Engineer: The target is a MADF domain-containing protein from Acanthoscelides obtectus. Its site is mostly helical, with a few loop residues.

Target sequence: MEHLDVELFIDAIEKRPSLWDSSSGDYKNRQLKRDDWNEVCEIVIQKFGEKDEKERQEIGREVQLKWKSLRDAYVRTIRQSKGKKSGASAKAVKTYIYAKQLGF

Starting minibinder: SEERREEAKRLMKELEEKIDYLLERYPDNREARIQFRIARIFVRSWQNELENKENFSEEELEERVDEYLEMIAAMFIFFEEFEEEQDQ

Predicted structure:
Amino acid sequence: MEHLDVELFIDAIEKRPSLWDSSSGDYKNRQLKRDDWNEVCEIVIQKFGEKDEKERQEIGREVQLKWKSLRDAYVRTIRQSKGKKSGASAKAVKTYIYAKQLGF
Amino acid sequence: SEERREEAKRLMKELEEKIDYLLERYPDNREARIQFRIARIFVRSWQNELENKENFSEEELEERVDEYLEMIAAMFIFFEEFEEEQDQ
Repeated sequence: MEHLDVELFIDAIEKRPSLWDSSSGDYKNRQLKRDDWNEVCEIVIQKFGEKDEKERQEIGREVQLKWKSLRDAYVRTIRQSKGKKSGASAKAVKTYIYAKQLGF
Repeated sequence: SEERREEAKRLMKELEEKIDYLLERYPDNREARIQFRIARIFVRSWQNELENKENFSEEELEERVDEYLEMIAAMFIFFEEFEEEQDQ
């Protein structure tokens, strides 16, 4: 899985609410989530359906970990960008919101 | 509080609109598109969690709203800095 098309990967996940929409009944459906993860693998992994069961399960775990890694990396990136105003996260939010409200 | 939850919902709608605008405005910047699409998934997930609040205690909702507001501010700041870099 070392050469993953990240944009294709994110697009496939976004189209499958069971993988990110915690409010959805689909999110709580274990079988649907397994099916959706398999669909994502079919899209992003060449010849995924031709691989044996052990290989497919290992790839499935790696793909799910990749999504977690991308989410975690995004959060770090956003928080680092805010670092210029760091140490006052709650204060920064309040300041930003106040400025927006004044703008009507 | 209920007021803070409503404010978070308004800001999430603004964020979603901003993300859609940025995706349309800067379609050729692959790294930016990736960032914007991940952000959109976060925002949509948060919107839906607040719409289905029966799964949370009032204390849990307050903690989630606090976390959302921090991330919302970070995203707006990130997007504004991105735009400044593009517009020179």

How do they meet?

Analyst: Nothing here is measured in a lab; structures and outcomes alike are computed. The binder's second helix runs past the target's acidic Asp5, Glu7, Asp11 and Glu14 and rests on its Ile10, Trp20, Trp67 and Tyr74. The third helix reaches target Val75, Ile78 and Lys82. Each trial is compared with the parent, the best design so far.

Engineer: Say whether A39N+N52D+L69R+F76G raises binding.

Analyst: It doesn't; it lowers predicted binding, so the parent stays. Binder Asn39 gains a hydrogen bond to target Tyr74, but Asp52 loses one to target Ser23. Gly76 gives up the packing against target Tyr96, Arg69 finds no lasting partner, and the binder shifts position. Glycine may also loosen the third helix, though no edit can be blamed alone.

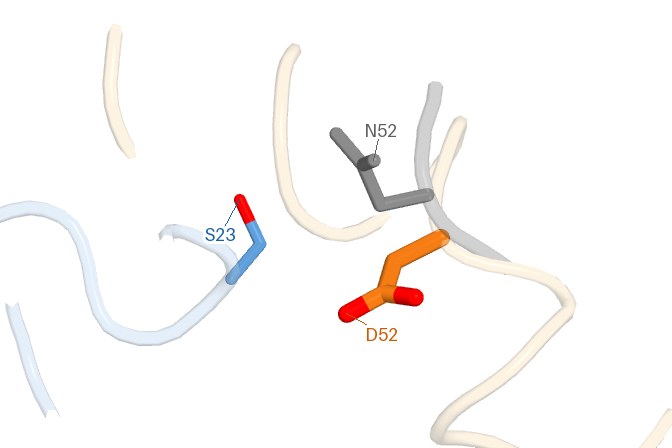
N52D beside target Ser23, with the old binder overlaid on the new pose, the old side chain gray, the new orange and the target blue. Dashes in these pictures mark polar contacts in a single prediction; a bond that most other predictions lack is treated as absent in the text.

Engineer: What would you expect from R30E?

Analyst: Expect roughly unchanged binding. Binder Arg30, in the second helix, forms a salt bridge with target Asp5, whereas glutamate sits near the like charge of target Glu7. That looks unfavorable, so the flat result suggests the bridge contributes little. The edit isn't kept.

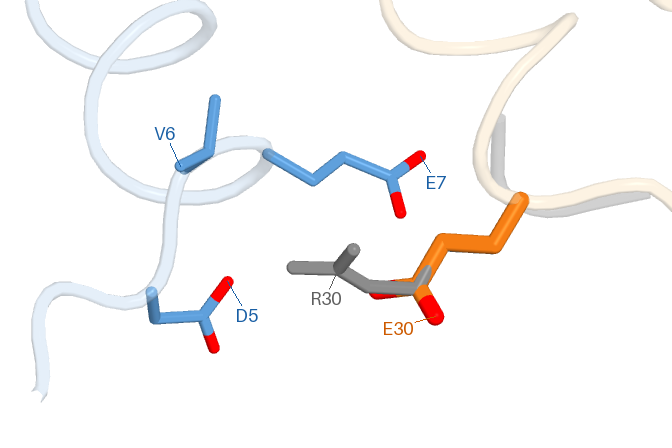
R30E with target Asp5, Val6 and Glu7.

Engineer: Which direction does affinity move with A39G+E49I+A73E+I77E?

Analyst: Upward, in the prediction, and this becomes the parent. In the third helix, binder position 73 trades packing against target Val93 for a salt bridge with target Lys82, which the binder's new Glu77 also grazes. Gly39 keeps only faint contact with target Tyr74, and Ile49 loses the hydrogen bond to target Ser22. Acid near the lysine or extra room beside the tyrosine could help, but neither is isolated.

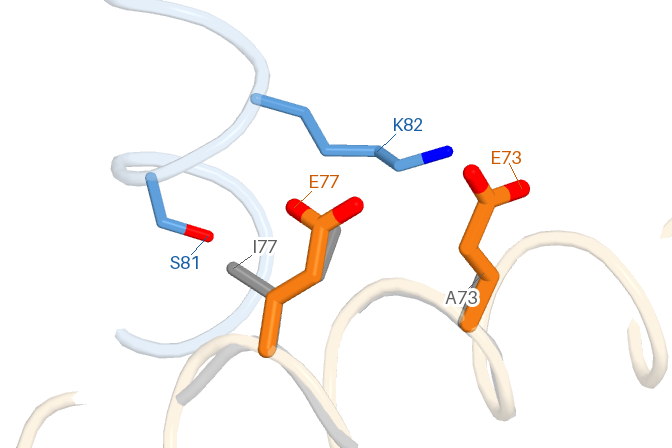
I77E and A73E with target Ser81 and Lys82, the old binder overlaid on the new pose.

Engineer: Does R40Q+E67N+E73I+M75Q raise binding?

Analyst: It doesn't; predicted binding is flat, and the parent stands. Binder positions 40 and 73 lose their salt bridges to target Glu14 and Lys82, and position 67 leaves target Tyr98 and Gln101. Binder Gln75 retains methionine's packing and adds a hydrogen bond to target Tyr74. Either gains offset losses or those bridges matter little.

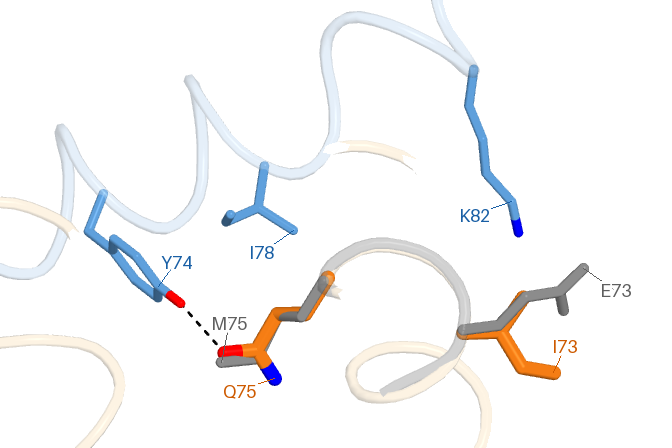
M75Q and E73I with target Tyr74, Ile78 and Lys82.

Engineer: What should happen if R37K is applied?

Analyst: Expect stronger binding, probably, so the edit is carried forward. In the second helix, binder Arg37 bridges target Asp11 and Glu14. Lysine bridges target Glu7 and Asp11 and packs against both. The charge is unchanged, so the gain plausibly comes from how lysine's compact charged tip fits between these two acids, one helical turn apart.

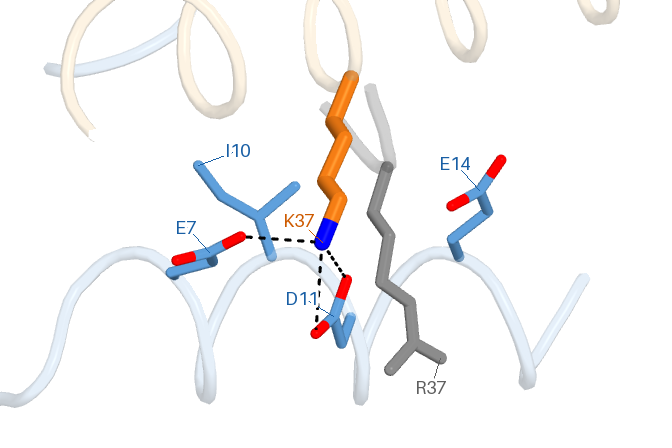
R37K with target Glu7, Ile10, Asp11 and Glu14.

Engineer: Where does affinity go with I34V+S45F+M71E+E73D?

Analyst: Nowhere; the computed affinity stays put, as does the parent. Binder Phe45 spreads over the target's Trp20 loop and C-terminal residues but loses serine's hydrogen bond. Glu71 exchanges packing on target Val75 and Ile78 for a salt bridge to target Arg79. The shorter Asp73 no longer holds target Lys82, and Val34 touches target Ile10 instead of Glu7. These changes may cancel out.

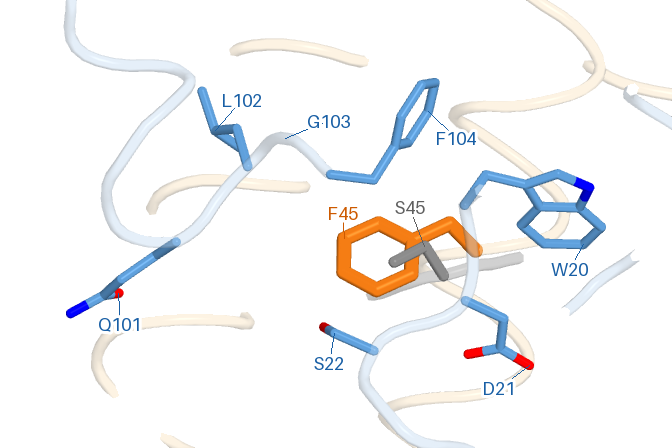
S45F with target Trp20, Asp21, Ser22 and Gln101 through Phe104.

Engineer: Say whether F78L strengthens binding.

Analyst: It doesn't; modelled binding is about level, and the edit is dropped. Binder Phe78, in the third helix, lies against target Thr77 and Ile78, while leucine only skims target Ile78 and Ser81. The aromatic ring's fuller contact seems dispensable.

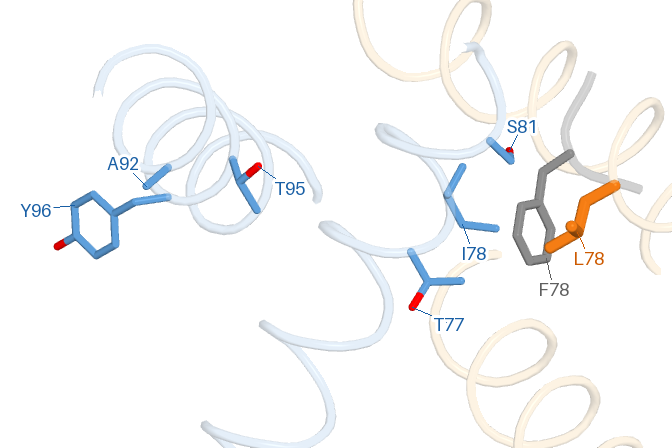
F78L with target residues including Thr77, Ile78 and Ser81.

Engineer: What would you expect with N52R?

Analyst: Expect much the same binding, so the parent keeps Asn52. This binder loop residue rests against target Ser23. Arginine adds a hydrogen bond there and a salt bridge to target Asp21. The cost of ordering a long side chain and stripping away its water may consume what those bonds offer.

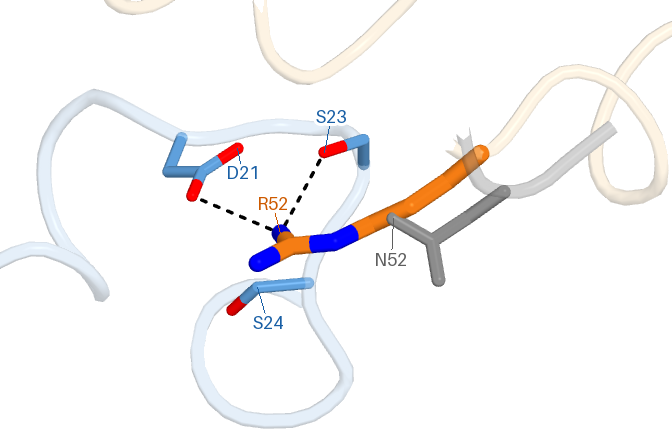
N52R with target Asp21, Ser23 and Ser24.

Engineer: Which way does S45N move affinity?

Analyst: Neither way, by prediction, and it isn't retained. Binder Ser45, in the second helix, hydrogen-bonds to the backbone of target Trp20. Asparagine still touches that tryptophan but bonds to the backbone and side chain of target Ser22. It looks like an even exchange between two polar grips on one loop.

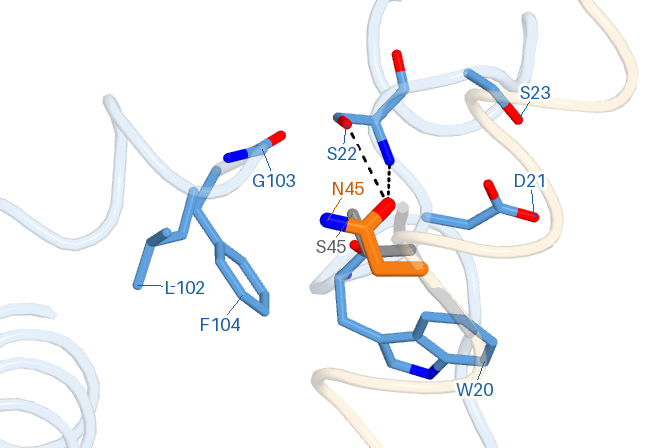
S45N with target Trp20 through Ser23 and Leu102 through Phe104.

Engineer: Does R30E raise binding on the present parent?

Analyst: It doesn't; computed binding is flat again, and binder Arg30 stays. Glutamate loses the bridge to target Asp5 and now lies near both that acid and target Glu7. Tolerating the reversal on two parents suggests a peripheral position where water screens the charges.

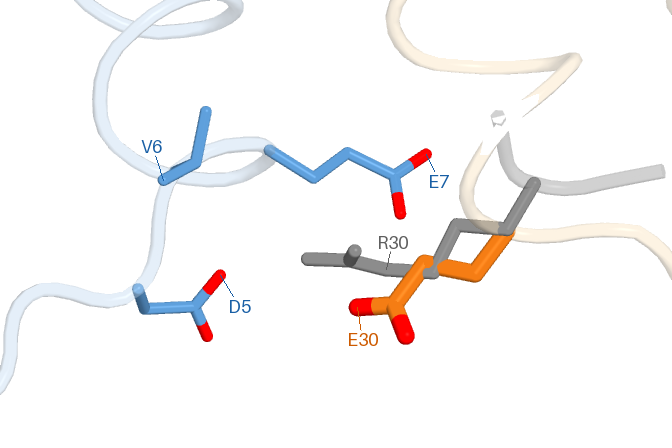
R30E beside target Asp5, Val6 and Glu7.

Engineer: What would you expect if the binder carried R33Y+R44F+M71W+F78S?

Analyst: Expect weaker binding, likely, so the set is discarded. Binder Tyr33 and Phe44 keep packing but forfeit the arginines' salt bridges to target Glu7 and Glu14, although the tyrosine hydrogen-bonds to target Asp11. Binder Lys37 also switches from target Glu7 to Glu14. Trp71 adds contact with target Leu102, while Ser78 hardly reaches target Ile78. Poorer charge pairing along the acidic helix is a reasonable explanation, but the four effects aren't separated.

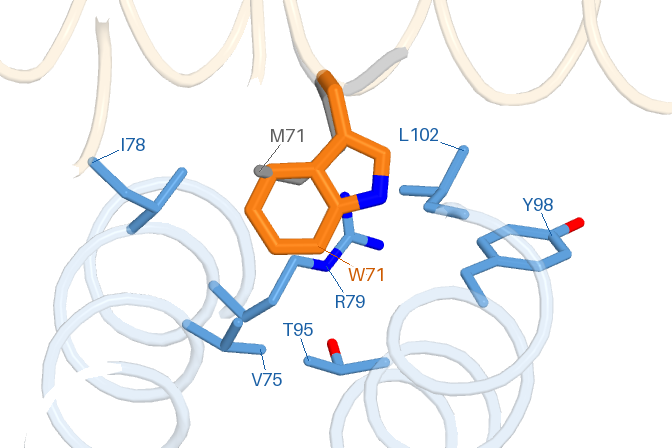
M71W near target Val75, Ile78, Arg79 and Leu102, the old binder overlaid on the new pose.

Engineer: In which direction does R33K+G39V+N52L+E85R take affinity?

Analyst: Sharply downward, the prediction says, and the parent is unchanged. Binder Lys33 touches target Glu7 without arginine's salt bridge, and Val39 presses on target Tyr74, which glycine only brushes. Leu52 still meets target Ser23, and position 85 has no stable contact either way. Binder Arg30, Ile34 and Lys37 each lose a contact too. Branched valine may crowd the tyrosine and disturb the helix's seating, though the lost bridge could share the blame.

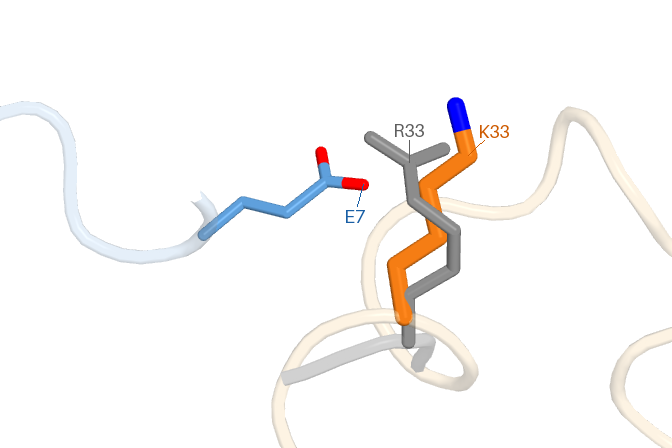
R33K with target Glu7, the old binder overlaid on the new pose.

Engineer: Say whether K37R+I41L+E77H+E81A improves binding.

Analyst: It doesn't; predicted binding falls, and none of it is kept. Binder Arg37 returns to bridging target Asp11 and Glu14, leaving target Glu7. Leu41 keeps isoleucine's partners and adds target Phe104. His77 bonds to the backbone of target Ser81 and leans on target Lys82, while Ala81 loses a faint contact. Since R37K helps alone, reversing it probably explains at least part of the decline.

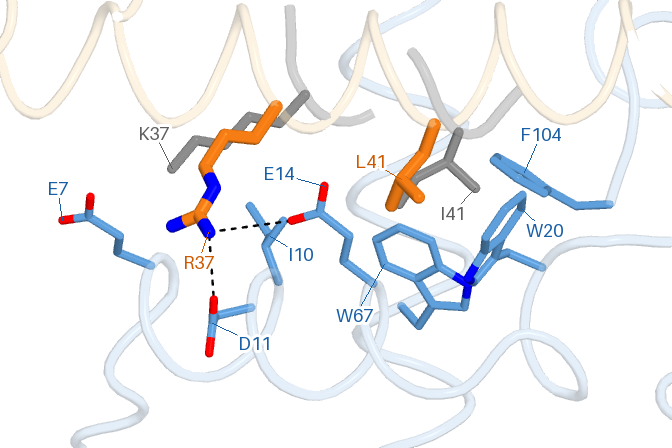
I41L and K37R with target Glu7, Ile10, Asp11, Glu14, Trp20, Trp67 and Phe104.

Engineer: What do you anticipate from E81M?

Analyst: Expect little change in binding, and no new parent. Binder Glu81, late in the third helix, scarcely meets target Ser81, whereas methionine settles against it. A small polar serine presumably offers too little greasy surface to reward a hydrophobic partner.

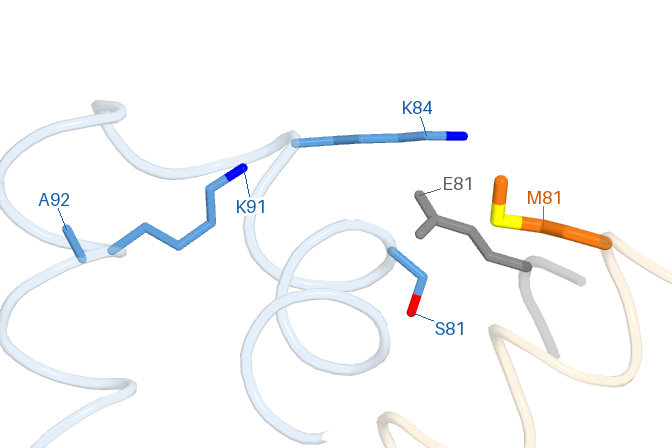
E81M with target Ser81, Lys84, Lys91 and Ala92.

Engineer: How does affinity move with I34K+G39L+I41W+F79Y?

Analyst: Steeply downward in the prediction, so the parent holds. No reliable placement of the binder emerges, so new contacts can't explain the fall. In the parent, Ile34 sits on target Val6 and Glu7, Ile41 nestles against target Glu14, Trp20 and Trp67, and Gly39 and Phe79 lightly touch target Tyr74. Adding charge and bulk to this close-fitting face may stop it from seating.

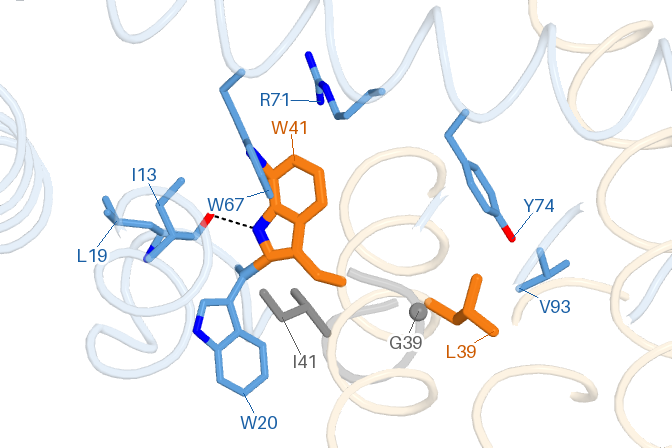
I41W and G39L with target residues including Trp20, Trp67, Arg71 and Tyr74.

Engineer: Does I38L raise binding?

Analyst: It doesn't; modelled binding holds steady, and the edit is left out. Binder Ile38, midway along the second helix, packs against target Ile10 and Tyr74. Leucine keeps both and reaches target Trp67, while the backbone of binder Gln35 gains a hydrogen bond to target Tyr74. This hydrophobic patch apparently accepts either shape.

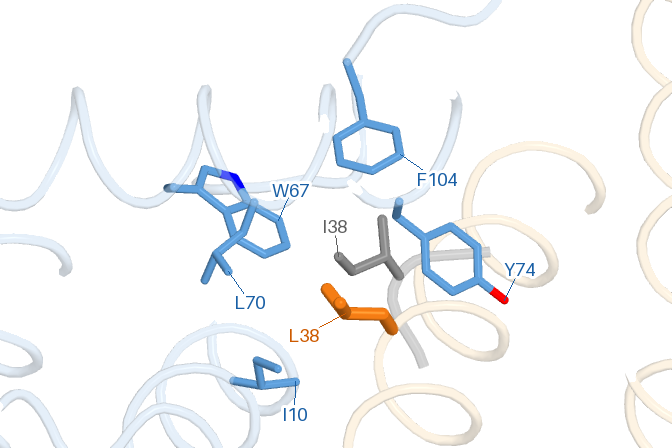
I38L with target Ile10, Trp67, Leu70, Tyr74 and Phe104.

Engineer: Which design is best overall?

Analyst: The one combining A39G+E49I+A73E+I77E with R37K. Its predicted binding is far better than the starting design's, and its interface is modelled with confidence.

Final sequence: SEERREEAKRLMKELEEKIDYLLERYPDNREARIQFKIGRIFVRSWQNILENKENFSEEELEERVDEYLEMIEAMFEFFEEFEEEQDQ

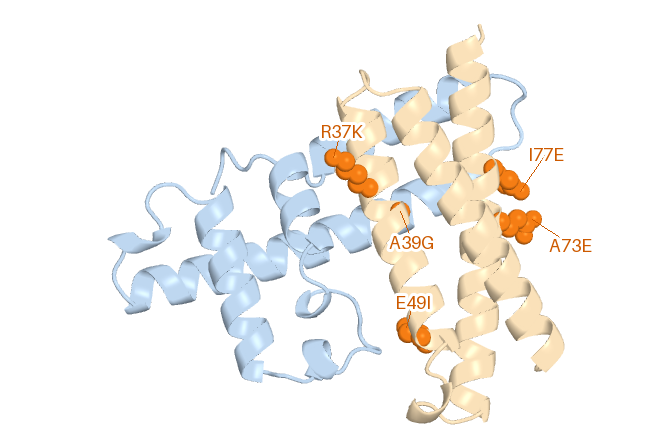
The whole final complex, with the target pale blue, the binder pale orange and side chains that differ from the start as orange spheres.

Engineer: So what does this target want from a binder?

Analyst: The predictions favor a hydrophobic helical face edged with positive charge. Binder Ile34, Ile38, Ile41 and Phe42 cover target Val6, Ile10, Trp20, Trp67 and Tyr74, while binder Met71, Ala74, Met75 and Phe78 gather around target Ile78. Leucine serves about equally at binder position 38 or 78.

Along the target's Glu7, Asp11 and Glu14, they favor binder Arg33, Lys37 and Arg44, with lysine over arginine at 37 the only gain traced to a single edit. Glycine at binder position 39 and glutamates at 73 and 77, near target Lys82, belong to a favored group, though the Glu73 bridge disappears in two combinations without net cost.

They argue against stripping several basic residues from the second helix, and against enlarging binder position 39: asparagine, valine and leucine there all accompany weaker predicted binding, always alongside other edits. Extra contacts at binder positions 45, 52 and 81 bring no clear predicted gain.